The surface this binder covers on a protein-tyrosine-phosphatase from the PVC group is built around a helix that carries both small hydrophobic and charged side chains. A tryptophan-bearing loop flanks it on one side, and a second helix on the other. The binder is a nanobody, and its residues are numbered straight along the chain, not by an antibody scheme.

Target sequence: MGLFNKKFTIVVACKANITRSAYLHGYMEHYLKEHLPYARKKIRILSAGVKARSGGSASQVVKHVAKVNGFNLRSHHSDPFSKKLVKQADVILLMEQWQKDALLEHFPKAKDKTFLLTEYLWHGDTKDICDIPDPTGQNTADYEEFIAVAHAEIDRIFRELGREGII

Starting nanobody: QVQLQESGGGLVQAGGSLRLSCAVSGIIFSKALLYWYRQAPGKQRELVAIIQPLDRTRYADSAKGRFTISRDNTKNTVYLQMDNLKPEDTAVYYCNAWWGGRDYWGQGTQVTVSS

This is the structural model for those sequences.
Amino acid sequence: MGLFNKKFTIVVACKANITRSAYLHGYMEHYLKEHLPYARKKIRILSAGVKARSGGSASQVVKHVAKVNGFNLRSHHSDPFSKKLVKQADVILLMEQWQKDALLEHFPKAKDKTFLLTEYLWHGDTKDICDIPDPTGQNTADYEEFIAVAHAEIDRIFRELGREGII
Amino acid sequence: QVQLQESGGGLVQAGGSLRLSCAVSGIIFSKALLYWYRQAPGKQRELVAIIQPLDRTRYADSAKGRFTISRDNTKNTVYLQMDNLKPEDTAVYYCNAWWGGRDYWGQGTQVTVSS
């Protein structure tokens, strides 16, 4: 049955859908394949950008980092949000507060399913909820920090989705 | 084979301090999510603290300001420094690693705080 029913759909998004959310999209799919293969039948990953254009490739930096981490972003194409995409989402994960605010200005009905990545299924102190800064045009250390945070937050989220019975 | 071994528990008077240790083997320690949980008699196991890669830490409300999670990547050991202990902190404390899509648990160490 979940057979023809929709999967639990996660939309991960940032500004342009070429760096942060492009990497996160690929990493989440890689994580499911490597560590939670049975959950792939239950979860669909999509990505978008609040200021994205359609059809852009992932940035060369995150393409390289993906390859080093055992996956590729060659087939990634950026997408803007649409009413259809927002409706499909069970949860929408943004990198920065201003992106969440921008999304909800256009799609106020998504309020109860839109979170920062660091906020979603977080059970600790709300002071630990924070933005994930754009590493684009920054030094190597800023990219390394983004990758470390992205991996850790995705690990946490998939663990928590398992505890909630979604996967 | 993944193994976690806690130590450092014991009896302490209220207001006192303890430092728990958990030695971890069989994983890439620096990339793992490492947790401390506790379980008091008759209660559910509850989160105390998390340490993420790059030593990013997060705490449950009950632990914030009193407990400090840390790790030493050269010894593959995660620590929980517990200060200003209260009788309600009495519990078995468990080390936990989430790695490779699986949970790994230690056997636990008893902490007893007398009033």

Nothing here is measured: the structures are predicted, and each mutation's effect is inferred from how a model rates the interface. Every trial is compared with the working design, the best one so far.

What happens when the nanobody takes W98Y/G100H, both in CDR3? The pair is predicted to be advantageous and gives the new working design. Y98 keeps the tryptophan's packing against target D155 and R159 but gives up its hydrogen bonds to target Y31 and the D155 backbone. H100 rests against target H35, which the glycine hardly reached, and binder R58 gains a hydrogen bond to the target's D128 backbone. The added contacts may outweigh those lost, but this trial cannot divide the credit between the mutations.

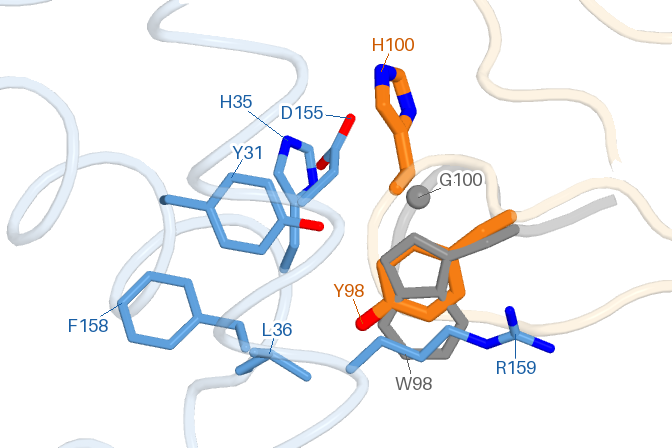
W98Y/G100H near target Y31, H35, D155 and R159, with old side chains in gray, new ones in orange and target residues in blue. These views use one predicted model apiece and draw its polar contacts as dashes; a bond that most other predictions lack is treated as absent in the text.

How does L33R in CDR1 fare? By the model, it is far less likely to bind, and it is dropped. The leucine lies against target A152, D155 and R156, whereas the arginine variant has no reliable placement. A long, positive side chain may crowd this part of the helix and repel R156.

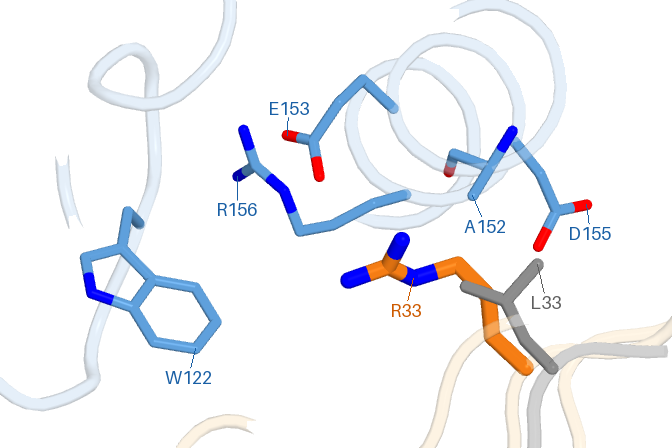
L33R with target A152, D155 and R156.

What about Q52M in CDR2? The predicted advantage is large, and M52 joins the working design. Glutamine touches target A152 and hydrogen-bonds to E153, while methionine keeps only the A152 contact. Binder R58 also loses its bond to the target's D128 backbone. The lost bonds do not explain the gain, but a flexible, nonpolar chain may be easier to bury beside an alanine than a polar amide is.

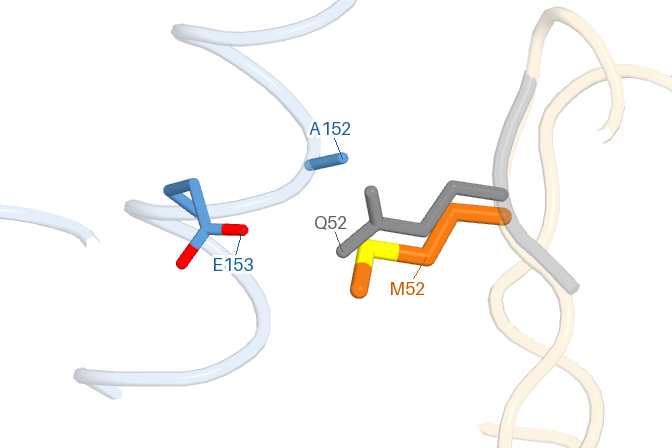
Q52M beside target A152 and E153.

What does L33G do in CDR1? It makes the nanobody more likely to bind, by the model, and is carried forward. Glycine gives up the leucine's packing and only grazes target A152, and the nanobody shifts position. Binder K31 now hydrogen-bonds to target N69 and lies against A148 and H151. In exchange, binder Y35 loses its hydrogen bond to target R159, binder L47 leaves target W122, and binder L54 leaves target A148. Removing the side chain plausibly lets the nanobody settle into a better fit along the helix.

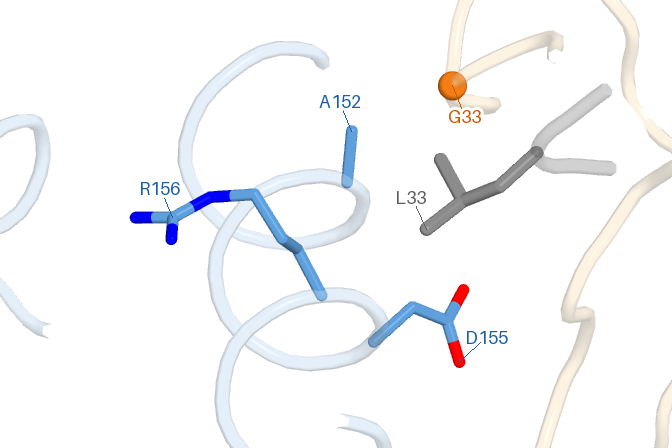
L33G with target A152, D155 and R156.

Does T57Y in CDR2 change the prediction? It is predicted to be tolerated, with no real gain, so T57 stays. Threonine and tyrosine alike only brush target W122 and D128, which suggests that the ring finds little to engage.

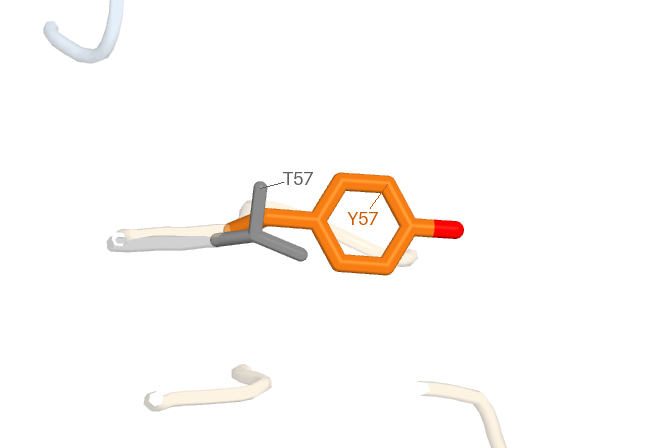
T57Y, with no target residue near enough to be drawn.

And T57F, at the same position? The model again finds it neutral, and the working design is unchanged. Phenylalanine makes the same marginal contact with target W122 and D128. With or without a hydroxyl, an aromatic ring seems to add nothing at this edge of the interface.

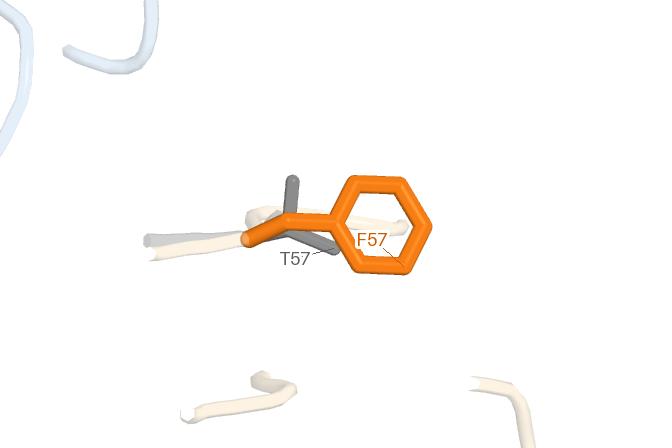
T57F, with no target residue within drawing range.

What follows from N96Y in CDR3? This mutation is predicted to be tolerated but brings no advantage, and N96 remains. Tyrosine preserves the asparagine's hydrogen bond to target R159 and adds packing against it. However, binder D103 loses its salt bridge to that arginine, and binder Y37 loses its hydrogen bond to target R163. The gain and the losses may simply cancel.

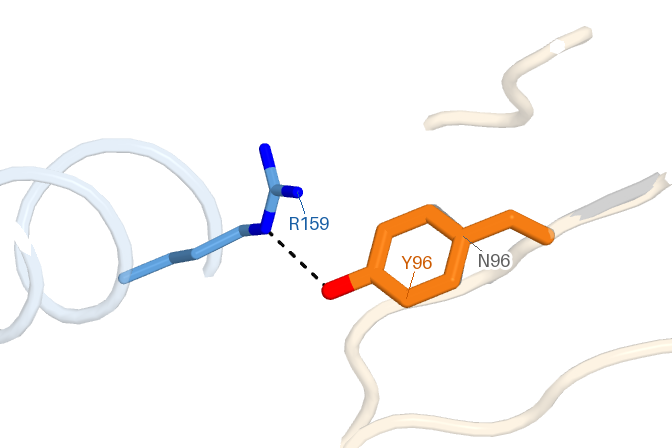
N96Y next to target R159.

How does the model respond to M52H in CDR2? It predicts severe damage, so the methionine stays. In the working design, M52 now nestles among target W122, A152, E153 and R156, but with histidine no dependable complex emerges. Glutamine and methionine can both bend to fit, and a rigid, polar ring may be unable to follow the same space.

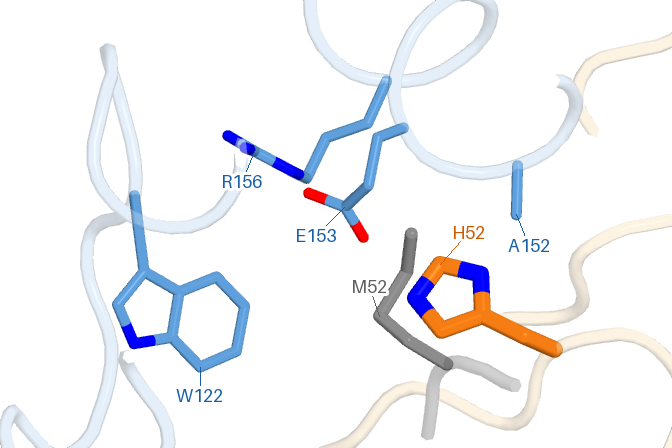
M52H among target W122, A152, E153 and R156.

What comes of A32W/G101M, in CDR1 and CDR3? The pair is predicted to be strongly damaging and is discarded. A32 only skims target A152, and W32 finds no consistent contact. M101 keeps the glycine's backbone hydrogen bond to target Y31 and adds packing on Y31, H35 and L36. Binder H100 gains a hydrogen bond to target Y27, and binder R58 gains a salt bridge to target E160, though close to the positive R163. Meanwhile, binder K31 loses its contacts with target N69, H151 and the A152 backbone. Dislodging CDR1 may cost more than the new contacts repay, though neither mutation can be blamed individually.

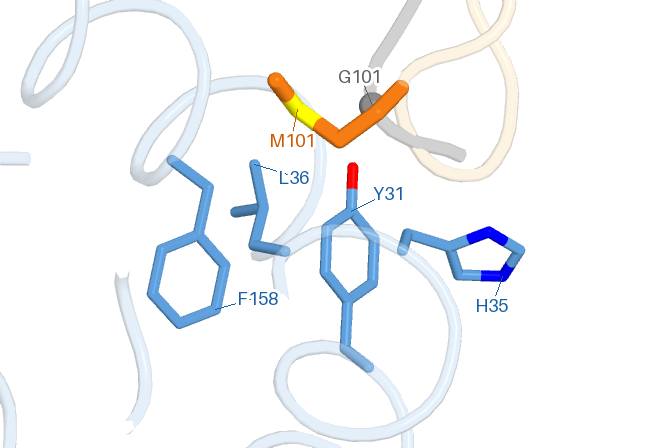
G101M with target Y31, H35, L36 and F158.

Where does R58K/H100Y, in CDR2 and CDR3, leave the design? By the model, it is about as likely to bind as before, and the pair is not adopted. Like arginine, K58 hydrogen-bonds to the backbone of target W122 and lies along that loop, trading packing on H123 for a bond to its backbone. Y100 retains the histidine's packing on target H35 and backbone bond to D155, and also reaches target Y31. Each replacement appears to do much the same job as the original.

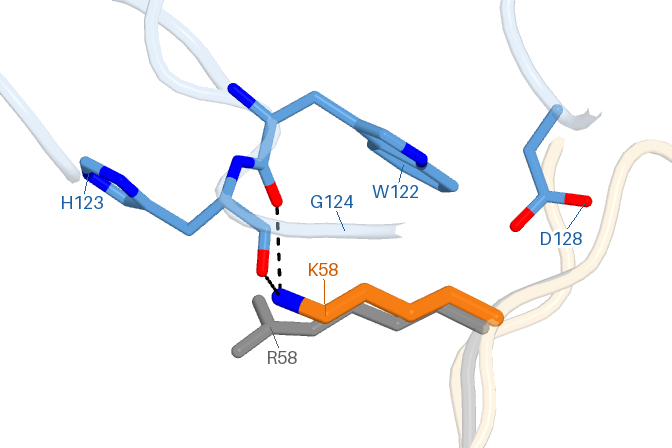
R58K beside target W122, H123, G124 and D128.

What is the effect of Y98W/H100N in CDR3? The predicted damage is large, and the working design stands. Y98 packs against target D155 and R159, and H100 against target H35, but the variant cannot be placed with confidence. Tryptophan served at position 98 in the starting design, so it is not unsuitable in itself. It may fit the shifted pose poorly, or asparagine may be a weak substitute for the histidine ring.

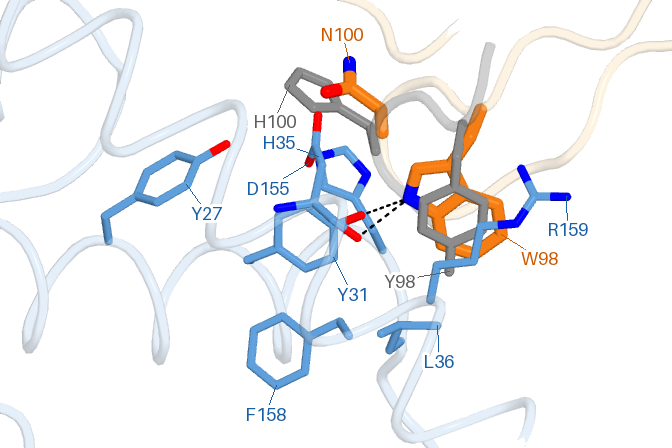
Y98W/H100N with target Y31, H35, D155 and R159.

How about R56K/Y98S, in CDR2 and CDR3? This variant is much less likely to bind, by the model, and is set aside. In the working design, R56 hydrogen-bonds to the backbones of target T118 and D128, packs on W122 and forms a salt bridge with E153, despite the nearby positive R156. Lysine keeps the charge but lacks arginine's broad, flat bonding group, while serine removes the ring that covers target D155 and R159. With no trustworthy pose to inspect, either change or both could be responsible.

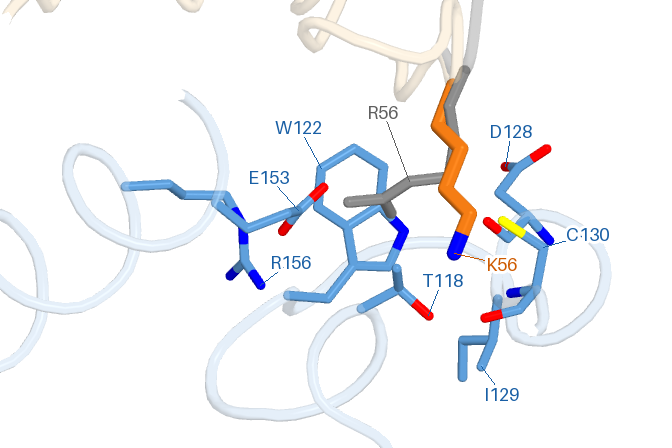
R56K, laid onto the earlier design's pose, with target T118, W122, D128 and E153.

What does N96L/D103Y do in CDR3? The model predicts it to be highly damaging, and neither mutation is kept. N96 offers target R159 a hydrogen bond and D103 offers a salt bridge, whereas the variant has no well-defined pose. Leucine's side chain cannot hydrogen-bond, and tyrosine carries no negative charge. Since N96Y lost the salt bridge without harm while keeping the hydrogen bond, the trouble may lie in removing both together.

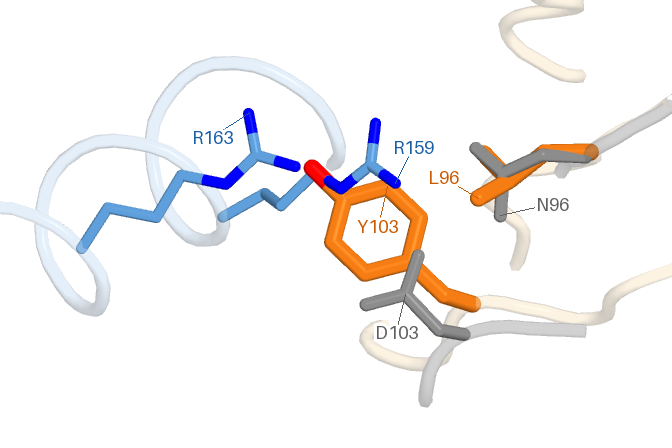
N96L/D103Y, laid onto the earlier design's pose, with target R159 and R163.

How does Y98I in CDR3 turn out? It is far less likely to bind, by the model, so Y98 is retained. Isoleucine still packs on target D155 and R159, and the backbones of binder H100 and G101 gain hydrogen bonds to target H35 and D155, respectively. Yet binder K31 loses its hold on target N69, H151 and the A152 backbone. A flat ring at position 98 may support the overall pose in a way that a branched side chain cannot.

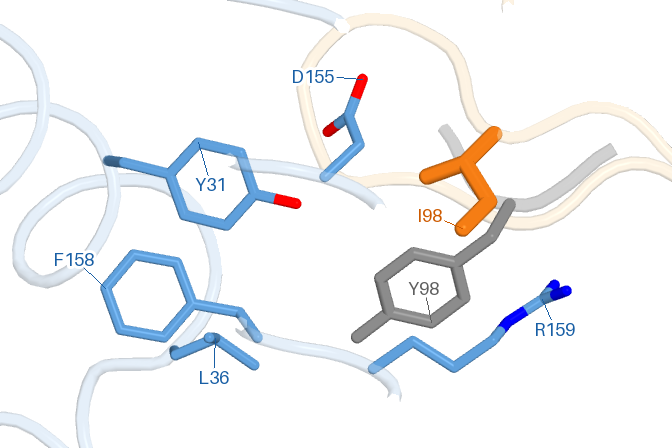
Y98I with target Y31, D155, F158 and R159.

What happens with H100G, a return to the starting residue in CDR3? It is predicted to be damaging, and the histidine stays. Glycine keeps the backbone hydrogen bond to target D155 and adds one to H35, but the packing on H35 disappears. Binder K31 also loses its backbone bond to target A152, and binder R56 its bond to the target's T118 backbone. This single mutation suggests that a ring at position 100 helps steady the wider interface.

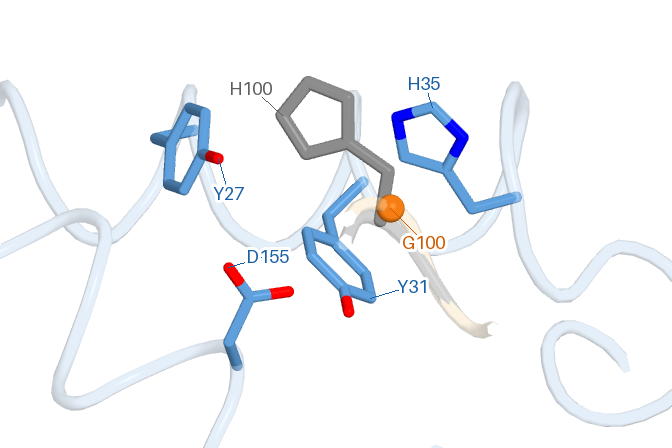
H100G near target Y27, Y31, H35 and D155.

The best design overall carries L33G/Q52M/W98Y/G100H. Its interface is confidently modelled, and it is predicted to be far more likely to bind than the starting nanobody.

Final nanobody: QVQLQESGGGLVQAGGSLRLSCAVSGIIFSKAGLYWYRQAPGKQRELVAIIMPLDRTRYADSAKGRFTISRDNTKNTVYLQMDNLKPEDTAVYYCNAYWHGRDYWGQGTQVTVSS

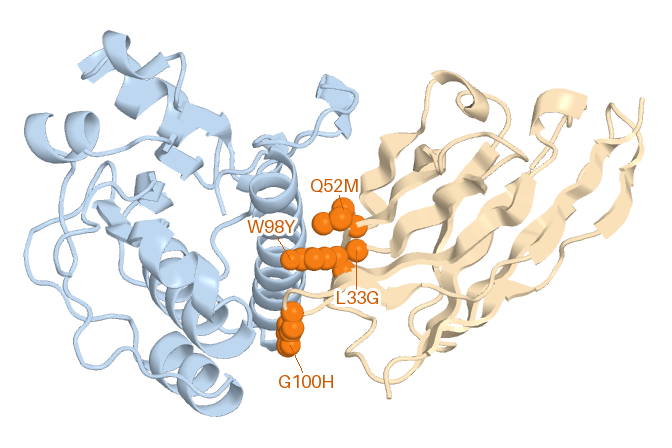
The final complex, with the target in pale blue, the binder in pale orange and side chains that differ from the start as orange spheres.

For this target, the predictions favor a close fit along the helix from E145 to R163. On the binder, that means a flexible, nonpolar methionine at 52 beside target W122 and A152, glycine at 33, and K31 reaching target N69 and H151. Binder P53 and L54 cover the helix around target V149. R56 links target E153 to the neighboring loop, where position 58 appears to accept arginine or lysine.

In CDR3, the predictions favor tyrosine at 98 over target D155 and R159, a ring at 100 against target H35, and polar partners for target R159, supplied by N96 and D103. Aromatic rings at 57 offer no predicted benefit. The changes to avoid are arginine at 33, histidine at 52, isoleucine at 98 and glycine at 100, along with the combinations A32W/G101M, Y98W/H100N, R56K/Y98S and N96L/D103Y.